The binder covers a largely nonpolar patch on a MarR family transcriptional regulator from Comamonadaceae, formed by a helix near each end of the chain and the loop following the first. Its own helices 2 and 3 lie across this surface. All structures and outcomes here are computed predictions for the interface, not measurements.

Target sequence: MTTHHSQAYLKFLNLVKAIRDLPTFPMLDAVEQSLLESFAAVWHTGKQITVLEAMHMSKEISPSTVHRRLKTLRAKGMITLVNDSVDSRTKYVMPTTLANQCFDQLGQCMDAARQA

Starting binder: NFEEGLSRSELIREVEREYERVMRLIRRAGSEALAEVFRRAFERAFRKALSDPELLRRLLRQLRKLARAYERLIAREEQQ

Co-folded model of the target and the binder:
Amino acid sequence: MTTHHSQAYLKFLNLVKAIRDLPTFPMLDAVEQSLLESFAAVWHTGKQITVLEAMHMSKEISPSTVHRRLKTLRAKGMITLVNDSVDSRTKYVMPTTLANQCFDQLGQCMDAARQA
Amino acid sequence: NFEEGLSRSELIREVEREYERVMRLIRRAGSEALAEVFRRAFERAFRKALSDPELLRRLLRQLRKLARAYERLIAREEQQ
Repeated sequence: MTTHHSQAYLKFLNLVKAIRDLPTFPMLDAVEQSLLESFAAVWHTGKQITVLEAMHMSKEISPSTVHRRLKTLRAKGMITLVNDSVDSRTKYVMPTTLANQCFDQLGQCMDAARQA
Repeated sequence: NFEEGLSRSELIREVEREYERVMRLIRRAGSEALAEVFRRAFERAFRKALSDPELLRRLLRQLRKLARAYERLIAREEQQ
């Protein structure tokens, strides 16, 4: 028997997946999507993410695989790389306007799902 | 496949038809608030897709997938 909370979650989940897959946004593979979600969780706290930190955030994804996916996420317009103003060897992974639009739409889904 | 044989105009009509179906399902299973969120997201995506048949096919596939998901949610709720 499905509870009200699990029903709300399932309605939210299906809508979130549908919004992510709209032509507004680039098609992301499973690794790209997982990385972006991990970055979003850190960005939400106000913290910056260096490229080096990004490469070591997951025990399940090799640093070389992450590095390759940073390139494809950048090419797809979801992230940008910004040099540190003091140490030019340090690069930060930052969300683009397109990524923030996606996060905003997903946040609207969460608000709407709370009322369902 | 079926979508592959459709003209751009035919794809637009199919997308609009399926969108209306999805909106009815979201309102039935969820709420007007959820439907309004999807309406805004869809309108942005549709505007981008209008000039590109491949994006229209992608949009149509996603609308059909969403409709099936909400149909299943409605069916489960009616079994309680």

At the start, binder L34, V37, F38 and A41 face target L15, I19 and the Q108 to A113 stretch, while helix 3 runs from target P23 to K11. Each mutant is made from the current lead, initially this design.

In a word, the prediction for L73M/E77K is worse. On helix 3, E77 forms a salt bridge with target K11, whereas K77 finds no lasting partner. M73 also leaves target L10 and K11 for N14. Losing the charge pair is a plausible cost, though the two mutations cannot be separated.

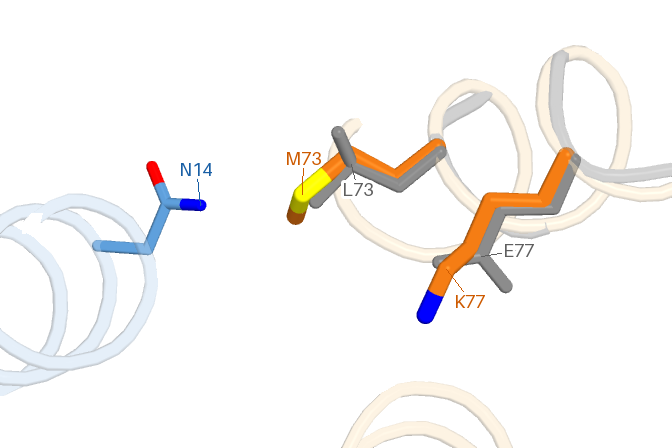
L73M/E77K near target N14, with old side chains gray, new ones orange and target residues blue. These views use one predicted model apiece and draw its polar contacts as dashes; the text goes by what most predictions agree on, which may be fewer bonds.

R58M/Y70W is a predicted loss for binding. On helix 3, R58 hydrogen-bonds to the backbone of target D21, L22 and F25; methionine cannot, and keeps only a contact with target P23. W70 stays against target K11 but loses the tyrosine's backbone hydrogen bond. Either polar loss could matter.

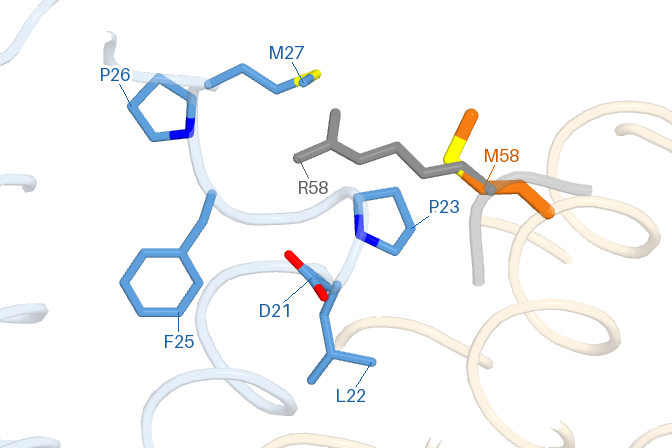
R58M beside the target stretch from D21 to M27.

If Q62S/A69R is tested, it is expected to come out ahead of the current lead. On helix 3, Q62 simply rests against target D21, while S62 hydrogen-bonds to its backbone. R69 trades alanine's contact with target N14 for a salt bridge to D21, also lying against the like-charged target K17. The new bonds apparently outweigh any repulsion, and both mutations are carried forward.

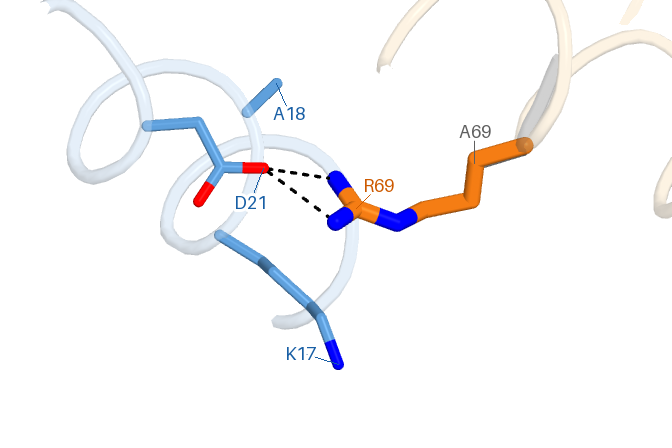
A69R with target K17, A18 and D21.

I would sum up the modelled result of L34F/A45Y as far worse. On helix 2, L34 sits among target K11, L15, A112 and A113; F34 keeps L15 but turns toward A18 and I19, no longer spanning both target helices. Y45 exchanges target L22 for P23, and binder V37, F38 and A41 each lose contact, suggesting that the added bulk unseats the helix.

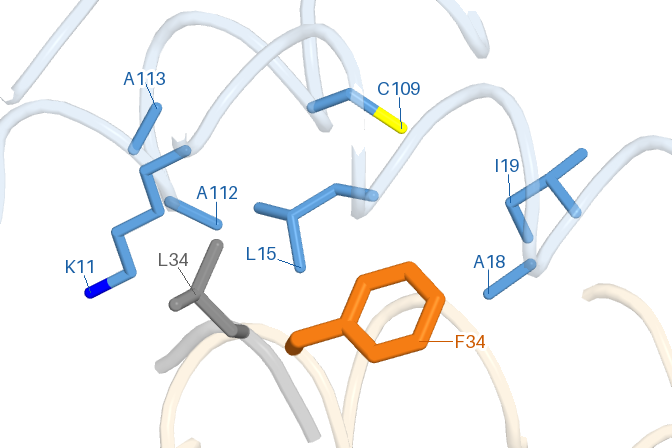
L34F among target K11, L15, A18, I19, A112 and A113.

S31R/K65Y is a large loss for predicted binding. S31, in the loop before helix 2, touches target A116, but R31 makes no stable contact, and binder A33 and L34 lose target A112. Position 65 only grazes target D21 before and after, so the loop mutation is the likelier, unproven cause.

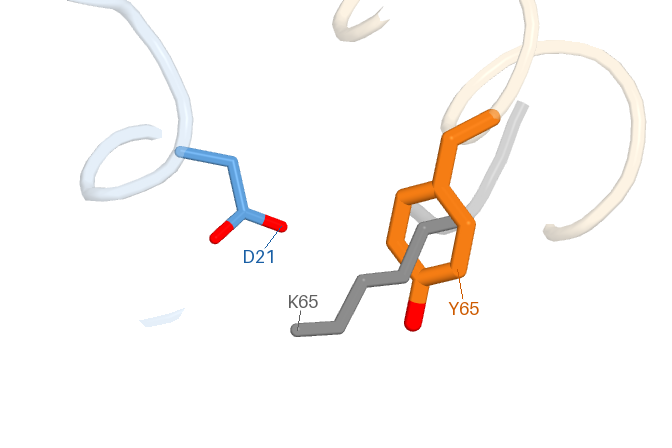
K65Y beside target D21.

A33D/R44P should, by prediction, finish far behind the current lead. D33 still meets target A112, and position 44 merely trades a faint contact with target Q105 for one with T24. These contacts explain little. Proline probably disturbs helix 2, and aspartate may suit a nonpolar neighbor poorly.

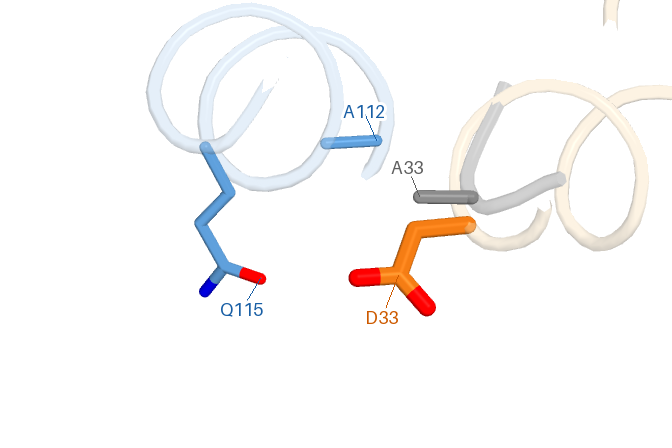
A33D with target A112 and Q115.

The short verdict on L34V/A45L is far worse, as computed. The smaller V34 retains target L15 and A112 but no longer reaches K11 or A113. L45 shifts from target T24 toward P23, and binder A41 again loses target I19. An underfilled site at 34, crowding at 45, or both could be responsible.

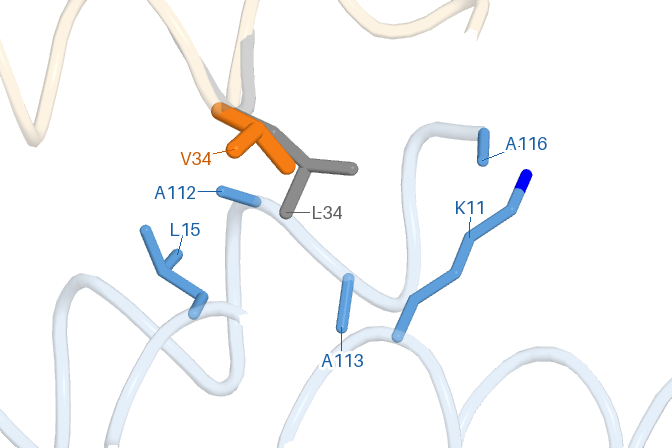
L34V among target K11, L15, A112, A113 and A116.

A33S/R40K is binding-neutral in the model. On helix 2, S33 keeps target A112 and adds a hydrogen bond to Q115, while K40 gives up arginine's hydrogen bond to target Q108. The changes may cancel, or both may be minor. The current lead stays.

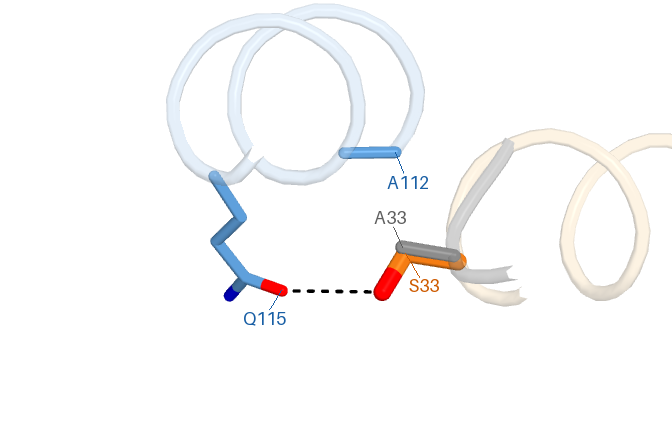
A33S with target A112 and Q115.

In a test, R40A/R44Q is expected to run level with the current lead. A40 loses the hydrogen bond to target Q108, and position 44 goes from brushing target Q105 to brushing T24, F25 and Q101. With nothing substantial replacing it, that bond appears dispensable.

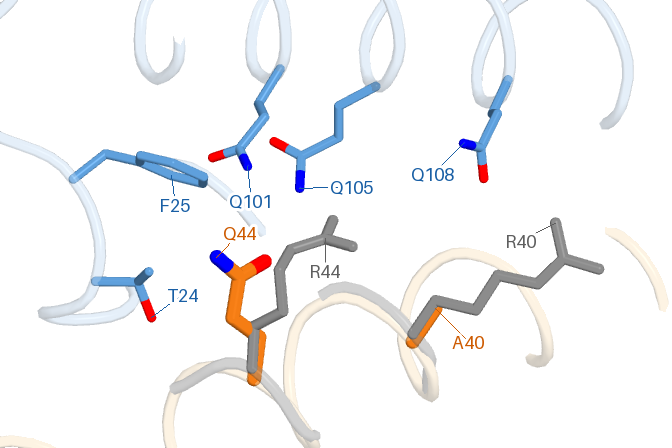
R40A/R44Q with target T24, F25, Q101, Q105 and Q108.

One word covers the prediction for R44Y/L55I: neutral. Y44 settles against target T24 and Q101, where arginine only skims Q105, and I55 on helix 3 is as marginal at target P23 as leucine. Extra contact at this edge brings no evident benefit.

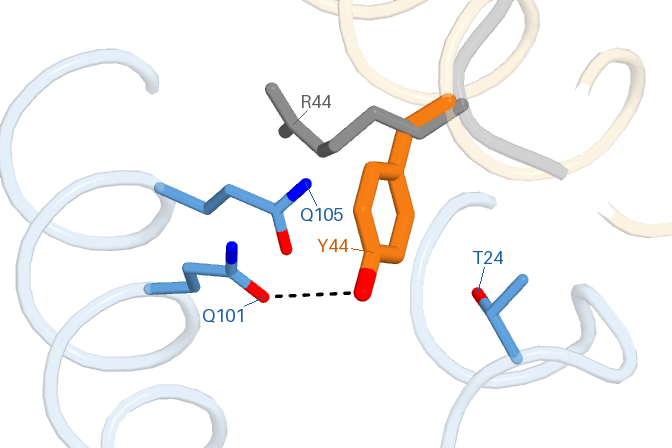
R44Y with target T24, Q101 and Q105.

S31E/L55M is a computed loss for binding. E31 leaves target A116 and scarcely reaches K11, while binder L34 loses target K11 and A113. M55 sits more fully against target P23, and binder R69 and Y70 gain hydrogen bonds to target N14, without rescuing the mutant. As with R31, a longer loop residue may disturb L34.

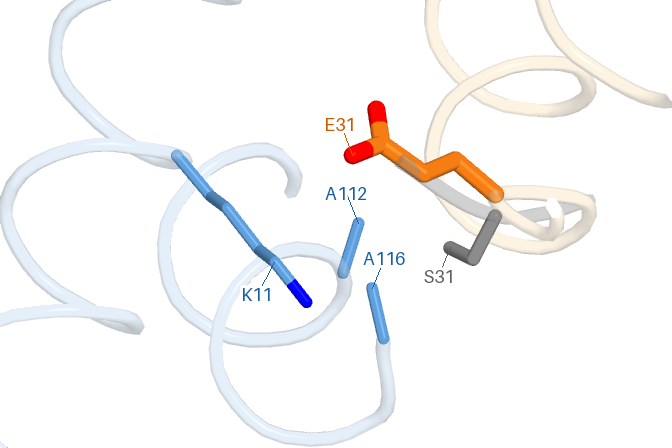
S31E with target K11, A112 and A116.

If tested, L34Y/R69Y is predicted to fall far behind the current lead. Y34 keeps all of leucine's partners and adds target A116, but brings a bulky ring and a hydroxyl into a mostly nonpolar site. Y69 hydrogen-bonds to target N14 and forfeits the salt bridge with D21. Either change could account for the drop.

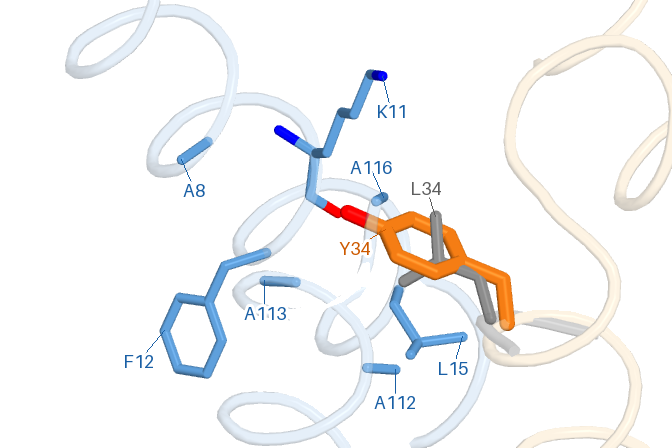
L34Y among target A8, K11, F12, L15, A112, A113 and A116.

If I had to sum up the prediction for K48Q/L66V in a word, it would be better. Q48 on helix 2 touches target T24 as lysine does. V66 on helix 3 keeps target A18 and adds D21, while binder K65 and Y70 gain contact with target D21 and N14, respectively. The smaller valine may let helix 3 sit closer, though its effect is not isolated. Both mutations join the current lead.

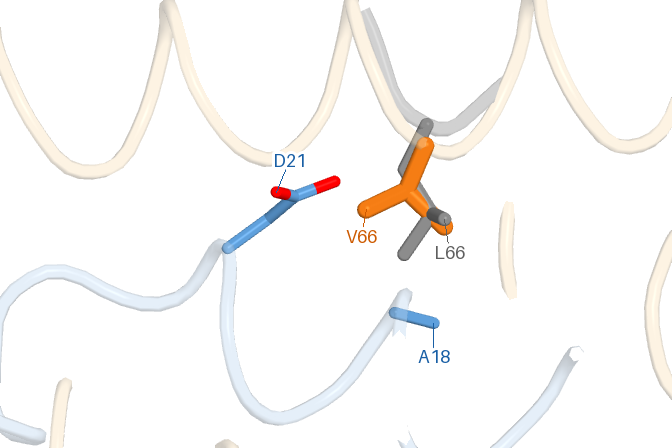
L66V with target A18 and D21.

E43R/A45S is neutral for predicted binding. Position 43 on helix 2 has no persistent target contact with either charge, and S45 rests on target T24 just as alanine does. The interface is essentially unchanged, and neither mutation is kept.

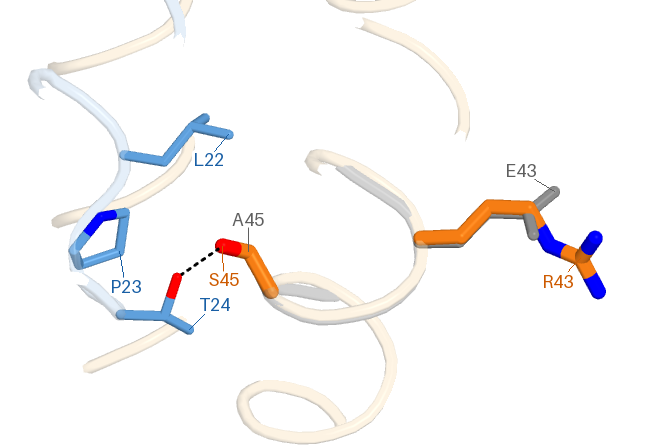
E43R/A45S with target L22, P23 and T24.

A33G/A45S should come out even with the current lead, according to the model. Without its methyl group, position 33 nearly loses target A112, while S45 here adds a hydrogen bond to target T24. That bond is absent in the previous mutant, so it seems an unreliable gain.

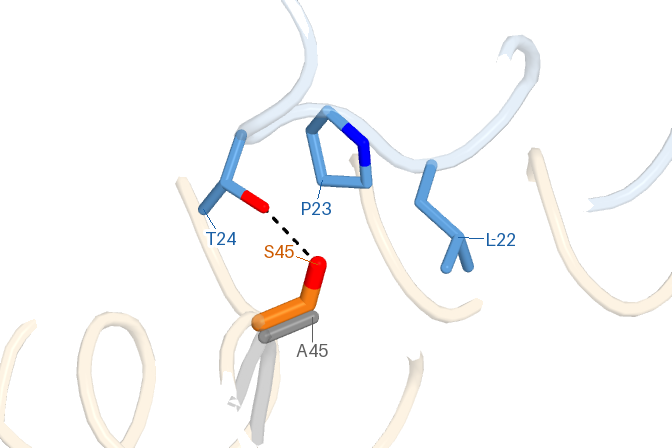
A45S with target L22, P23 and T24.

For R40H/S62E, the computed verdict is worse. E62 replaces serine's backbone hydrogen bond with a negative charge close to target D21, and binder K65 and V66 lose their hold on that residue, including the K65 salt bridge. H40 drops the hydrogen bond to target Q108, but since other mutants tolerate that loss, repulsion at 62 is the likelier cause.

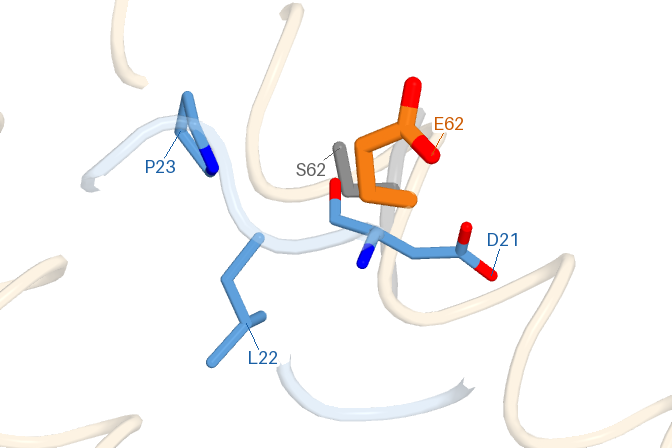
S62E with target D21, L22 and P23.

The best design overall is K48Q/Q62S/L66V/A69R, predicted to be far better than the start and to form a confidently modelled interface.

Final binder: NFEEGLSRSELIREVEREYERVMRLIRRAGSEALAEVFRRAFERAFRQALSDPELLRRLLRSLRKVARRYERLIAREEQQ

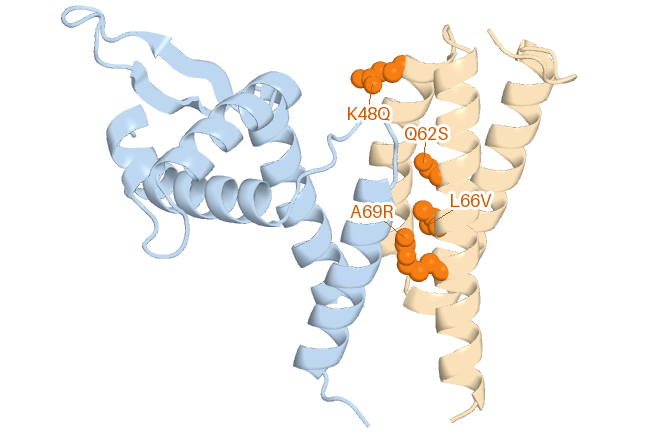
The final complex, with the target pale blue, the binder pale orange and the side chains of K48Q/Q62S/L66V/A69R as orange spheres.

The predictions favor a closely fitted nonpolar face on binder helix 2, with L34, V37, F38 and A41 covering target L15, A18, I19, L22, A112 and A113. Leucine is preferred at binder position 34, and small side chains at 31, 33 and 45. Binder positions 40, 43 and 44 are more forgiving.

On helix 3, they favor surrounding target D21: a small hydrogen-bond donor at 62, positive side chains at 65 and 69, and a compact valine at 66. Binder R58 and L59 cover target P23, and binder Y70 meets target N14.

Because mutations come in pairs, each individual preference is an inference. With that caveat, the predictions argue against binders with aromatics or valine at 34, bulk at 45, long charged residues at 31, proline within helix 2, an acid beside target D21, or a reversed charge at 77 near target K11.